Editing a minibinder against LolB

The target was the outer-membrane lipoprotein LolB from Candidatus Kinetoplastibacterium, possibly a single domain of it. The site consisted mostly of loops, offering exposed backbone, hydrophobic side chains and several charged residues.

Target sequence: MLSRLFYTVSLFALCLLSSSCVHKSLINDRAFERTGSFYIVEKENSKTLRAFQGNFFWNDYDEYYEMGLSNFFGKRELYLKVSSENALLRTADGFYLQSLDVDSLVSQFLGYKIPMNSLRLWLKGYFAFNDVPEKLSKDKFNKTNFFVVSEWEVTLSSYDVFGPRKIILQRKQENSSITIKLIVKN

Starting binder, 65 residues: DDEEEIKKFQKEGLTVDKVKRLLRKYGSKNSEFFQKAFLRAAKGMSRKEANELFEKAEAEVEAEQ

Predicted structure:
């Protein structure tokens, strides 16, 4: 009799803890945090050369930021950590690079220079340009939804209070293209 | 002082009307300050609740144009 009561109370307690852990994403005022899915497609001569998709996270702590790409099974494929003093890139197969130049690090992995420090700001909805970029446009809520910088076509939409929840970077050169899509889930 | 105003906003609690006041004052002129102030006041709220509050306040301010 007592073991059945103990067992049922223990199971109930476990259920409560699990439910509590699953249902809340709380605001952290010390870090900018985004999670979601990503999609990267590289094409050559209208054929898909490479396609890579999965889940991402992005954490920005002011002093540094970090991001990770993983497949849909949870295996981390890429990790990036960037501060003013250093950028570090790491892959699941043990590939490891450091540099002061994060865009060069990313270029060695992806084959394209992505303006990572600009993307950091764009994810927050910050658009500080020295000169007005090509084809800058805004939506009906006066939020930036498209511009061209350094041959990257940048599309932004589905804003929440933290910034855009859909970001598309596209670059086309000659007979090749790369499209990077980020879909924020929270 | 920016920090003093953030603390004042934080003490007032987060309601649609208070977010609307913050949006009118800072939303288009200093979006970074608005975001910082909002997130400080929303600490510990669920992200869903905070976004719903913000979306409602933003829609009401636009409708008042």

All structures and binding effects here were computed, not measured. At the start, binder helices 3 and 4 lay against target I27, V161 and F162, and the loop between them paired with the backbone of target I27. Each mutant was made from the parent sequence, meaning the best binder so far.

The first mutant was A50K, in helix 4, where the alanine grazed target I27. The variant's predicted engagement with the target faded, and the parent sequence was kept. The lysine mutant could not be placed reliably, so the cause was uncertain, though a long, charged side chain may have fitted poorly beside the isoleucine.

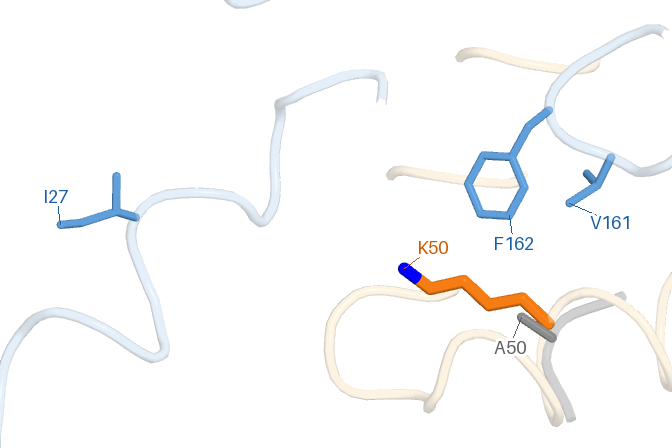
A50K near target I27, V161 and F162, with the old side chain gray, the new one orange and target residues blue. Only one of the repeated predictions is pictured each time, with dashes for its possible hydrogen bonds; a bond that most other predictions lack is treated as absent in the text.

In K29R+F54Y+V61I, only F54 in helix 4 had steady contacts beforehand, against target D160 and V161. Together, the edits increased the binder's predicted affinity, and this became the parent sequence. Y54 kept the packing and added a hydrogen bond to target K143. Binder A50 also settled against target I27, and binder E62 formed a salt bridge with target K140. The tyrosine hydroxyl plausibly helped, but no edit was tested alone.

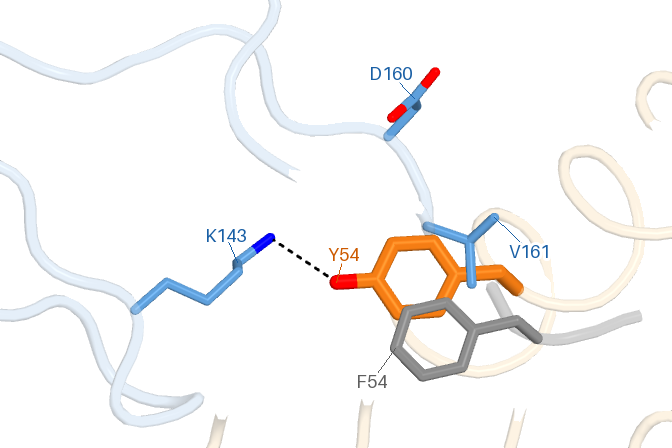
F54Y with target K143, D160 and V161.

Q35M+K36M+K43P altered helix 3 and the following loop. Q35 had hydrogen-bonded to the backbone of target K124 and F162, K36 had no lasting contact, and K43 had a salt bridge with target D29. Modelled affinity seemed far lower than that of the parent sequence, and the edits were dropped. No dependable bound arrangement emerged. Methionine's lack of an amide, or proline's constraint on the loop, could have been responsible.

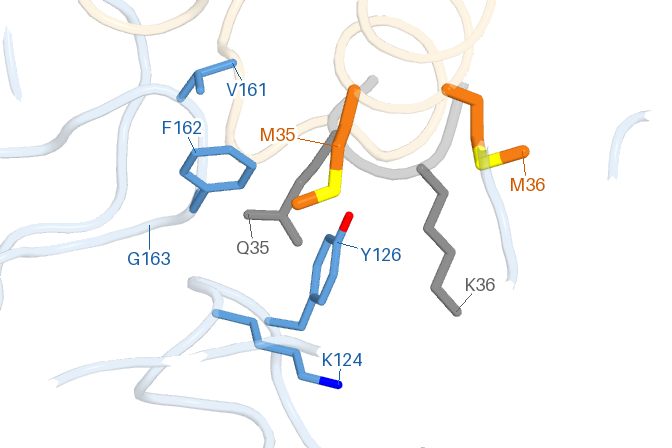
Q35M and K36M with target K124, Y126, V161, F162 and G163.

E58W replaced a helix 4 glutamate that rested on target F141 and paired with target K143. Predicted affinity decreased relative to the parent sequence, which was retained. The tryptophan only brushed F141, and the salt bridge from binder E62 to target K140 also disappeared. The large ring apparently gave up charge pairing without finding useful packing.

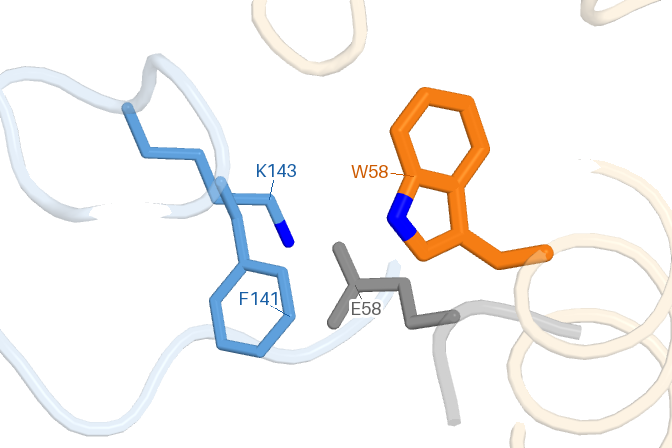
E58W with target F141 and K143.

Next came R40K+N51M+Y54V. R40 had skimmed target D29, N51 had touched target D160 and bonded to the V161 backbone, and Y54 had contacted target K143, D160 and V161. Per the model, the combination probably lowered affinity greatly, and it was discarded. Its position on the target was unresolved, but removing an amide and an aromatic ring may have loosened helix 4.

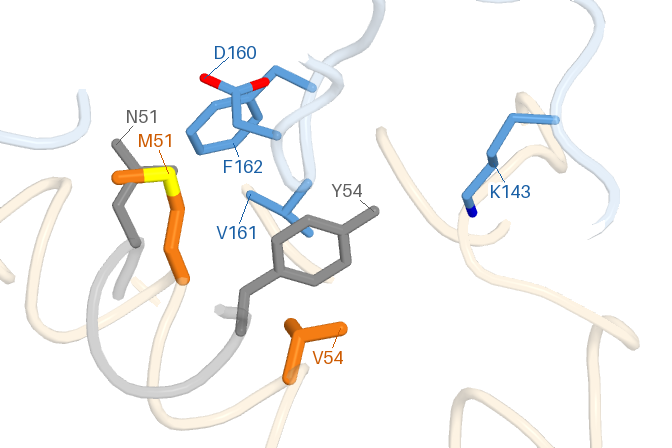
N51M and Y54V with target K143, D160, V161 and F162.

S31F changed a helix 3 serine with no consistent target contact. The variant's predicted engagement intensified greatly, and it became the parent sequence. F31 lay against target K143 and Y159, while binder Q35 gained a hydrogen bond to the target V161 backbone and binder N51 added contacts with target D160 and F162. The ring likely covered unused surface, since both tyrosine and the hydrocarbon stem of lysine can support aromatic packing.

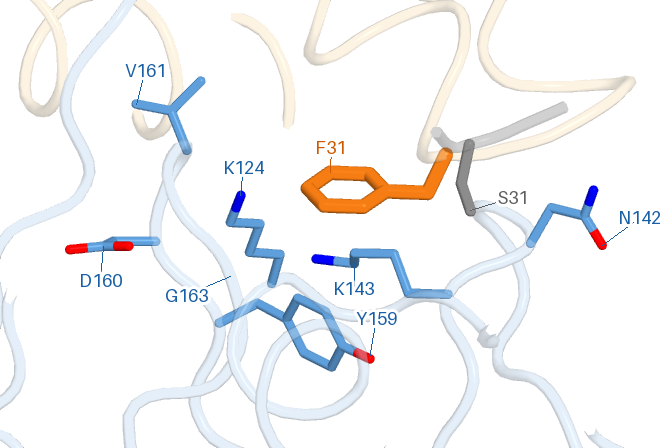
S31F among target residues including K143, Y159 and V161.

Before N30S+E32K+Q35I, loop residue N30 lightly touched target N142, E32 leaned on target Y126, and Q35 bonded to the backbone of target K124, V161 and F162. In combination, the edits sharply decreased predicted affinity, and the mutant was set aside. S30 still grazed N142, K32 lost steady contact, and I35 merely packed against V161. An isoleucine side chain cannot form hydrogen bonds, and the charge reversal may also have hurt.

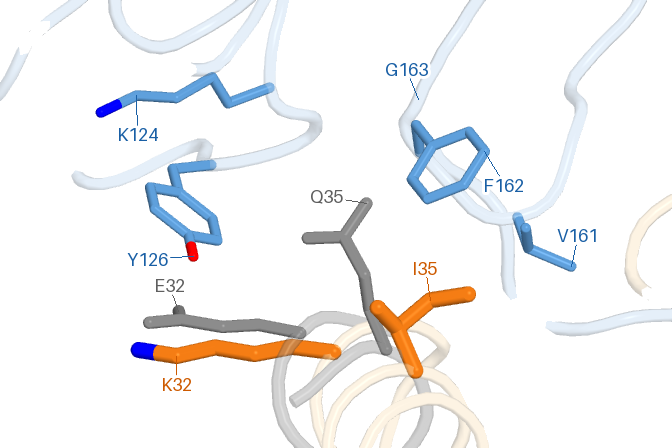
Q35I and E32K with target K124, Y126, V161, F162 and G163.

R40E reversed the charge of a helix 3 residue that just reached target D29. The variant's computed affinity seemed about the same as that of the parent sequence, which stayed in place. E40 sat near the like charge of D29, and binder F31 gained contact with target G163. Any repulsion was perhaps softened by water or offset by that packing.

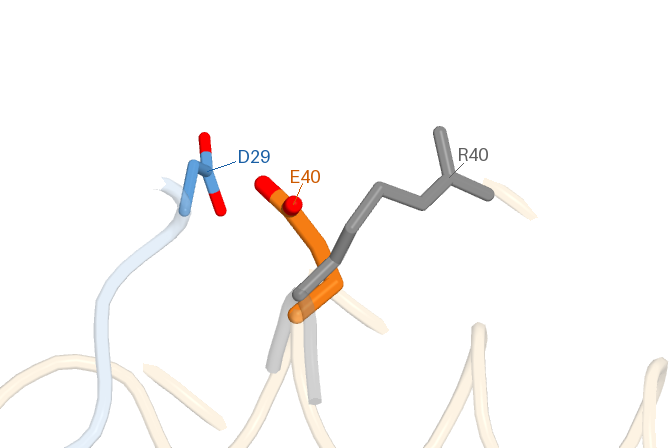
R40E with target D29.

F31S+Q35N+F38Y edited helix 3, where F31 had covered target K143 and Y159, Q35 had bonded to target backbone, and F38 had met target V161. Predicted affinity fell steeply against the parent sequence, so none was kept. Y38 still packed against V161, but S31 and N35 made only glancing contacts. Undoing S31F probably contributed, and asparagine's amide may have been on too short a stem to reach the backbone.

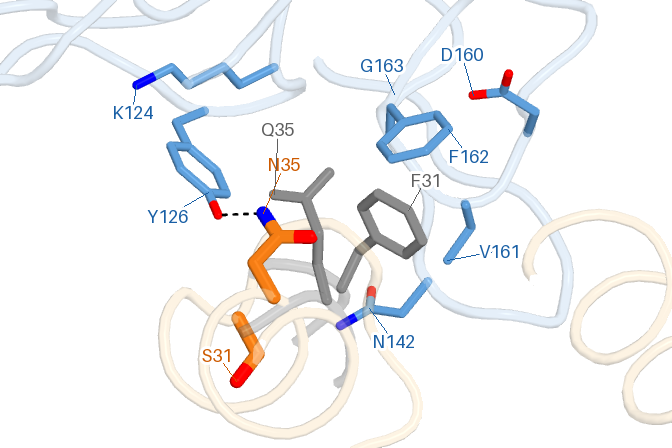
Q35N and F31S among target residues including K124, Y126, V161 and F162.

N30S was then made alone, at the loop asparagine that brushed target N142. Per the model, it probably boosted affinity, and it joined the parent sequence. S30 touched N142 just as lightly, but the backbone of binder G27 gained a hydrogen bond to that residue, suggesting a more favorable loop shape. The earlier loss with N30S+E32K+Q35I therefore likely came from one or both of the other edits.

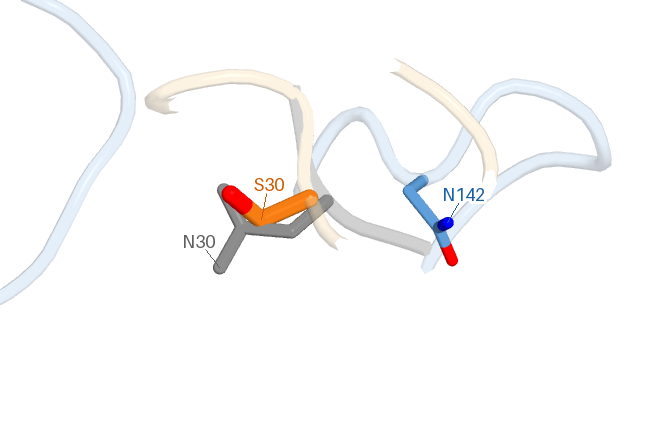
N30S with target N142.

E62M replaced a helix 4 glutamate that lay against target K140 and F141 and formed a salt bridge with the lysine. Predicted engagement remained roughly steady, and the edit was not adopted. Methionine kept both packing contacts without the charge, suggesting that this salt bridge contributed little net benefit.

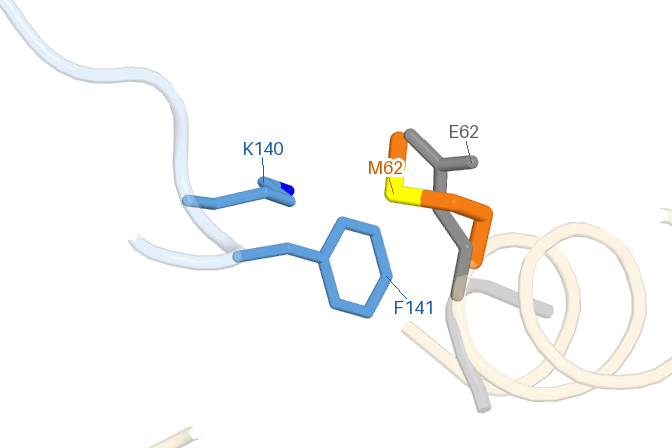
E62M with target K140 and F141.

R29Y changed a helix 2 arginine in marginal contact with target N142. The edit did not appreciably alter the binder's predicted affinity, and the parent sequence stood. Tyrosine made the same faint contact, so this side chain probably lay outside the working interface.

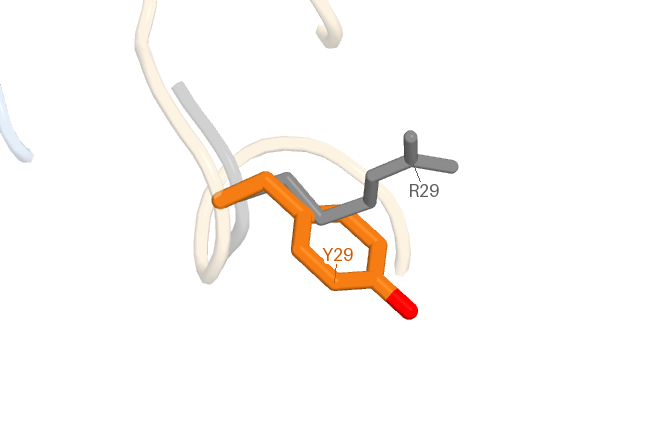
R29Y, with no target residue near enough to be drawn.

In R29E+F31A+N51E, R29 had grazed target N142, F31 had rested on target K143 and Y159, and N51 had met target D160 and the V161 backbone. Modelled affinity appeared far below that of the parent sequence, and the mutant was dropped. It had no trustworthy placement. Losing the phenylalanine ring and putting an acid beside D160 were both plausible causes, but could not be separated.

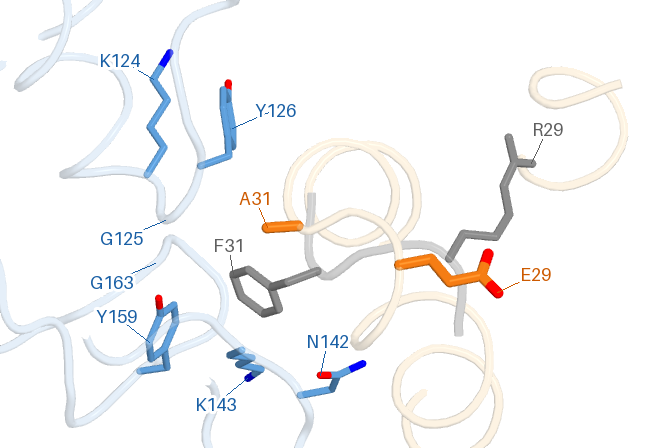
F31A and R29E among target residues including N142, K143 and Y159.

F34I+L39M+Y54S changed F34, which touched target V161, L39, which touched target I27 and F162, and Y54, which spanned target K143, D160 and V161. Predicted affinity decreased greatly relative to the parent sequence, which was kept. M39 held its contacts and added V161, but I34 lost steady contact and S54 scarcely reached V161. Stripping aromatic cover from that valine, along with the tyrosine's hydrogen bond, was a likely explanation.

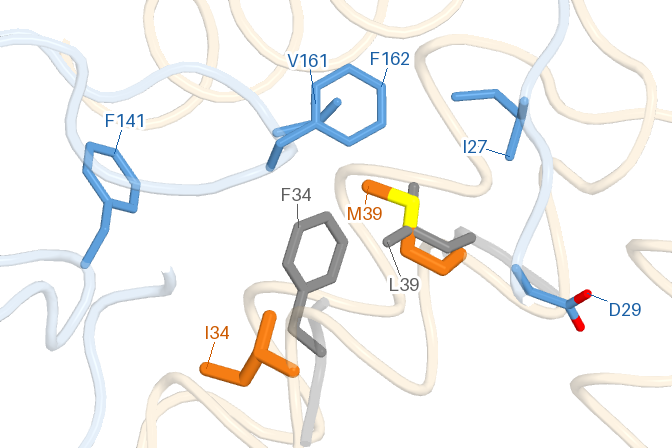
L39M and F34I with target I27, D29, F141, V161 and F162.

A50E replaced the alanine now nestled against target I27. Per the model, it probably lowered affinity, and it was not carried forward. E50 formed a salt bridge with target R30, but binder G44 and Q35 lost hydrogen bonds to the backbone of target I27 and K124, respectively, and binder F34 left target V161. Taken with A50K, this suggested that a long side chain of either charge disturbed the close fit.

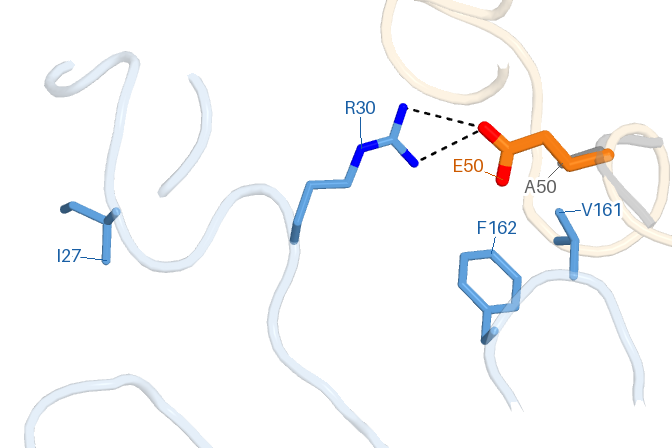
A50E with target I27, R30, V161 and F162.

K36H changed a helix 3 lysine that skimmed target Y126. The variant's predicted engagement stayed about level, and the parent sequence was unchanged. Histidine touched Y126 just as lightly, consistent with a peripheral position.

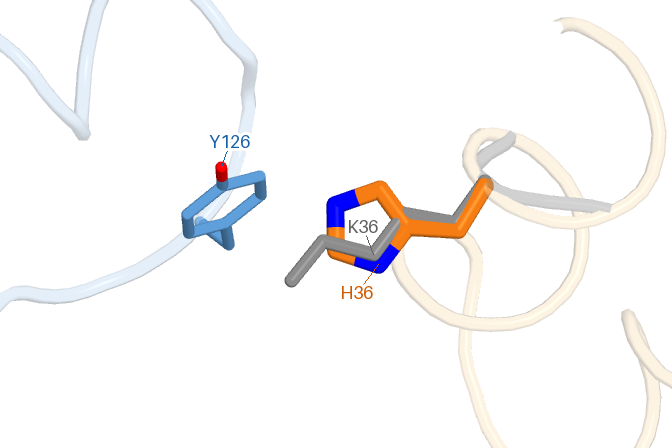
K36H with target Y126.

The best design overall carried K29R+N30S+S31F+F54Y+V61I. Its predicted binding was far better than the starting binder's, and its interface was modelled with confidence.

Final sequence: DDEEEIKKFQKEGLTVDKVKRLLRKYGSRSFEFFQKAFLRAAKGMSRKEANELYEKAEAEIEAEQ

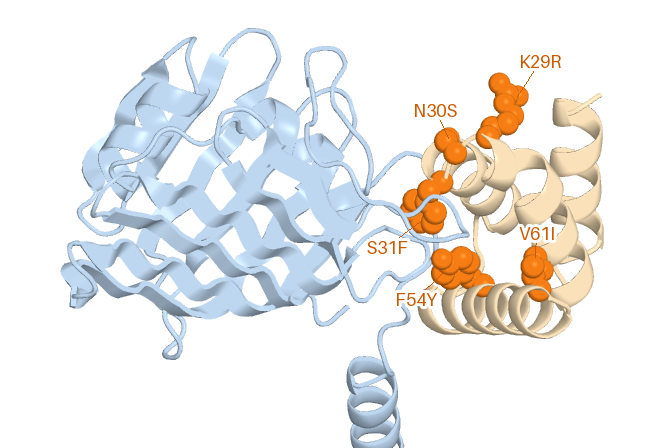
The final complex, with the target pale blue, the binder pale orange and side chains that differ from the start as orange spheres.

The predictions favored hydrophobic cover over target I27, V161 and F162, supplied by binder F34, F38, L39 and Y54, with a small alanine at position 50. Phenylalanine at binder position 31, against target K143 and Y159, gave the clearest single gain, and serine at 30 also helped. The favored designs kept the amides of binder Q35 and N51 bonded to target backbone and the Y54 hydroxyl bonded to target K143, although these positions were only edited alongside others. They also kept binder E58 paired with target K143, and the backbone of binder G44, M45 and R47 paired with target I27 and S25.

Binder positions 29, 36, 40 and 62 tolerated the single edits tried. The predictions argued against long, charged residues at 50, tryptophan at 58, and combinations that removed the interface's aromatic rings or backbone-binding amides.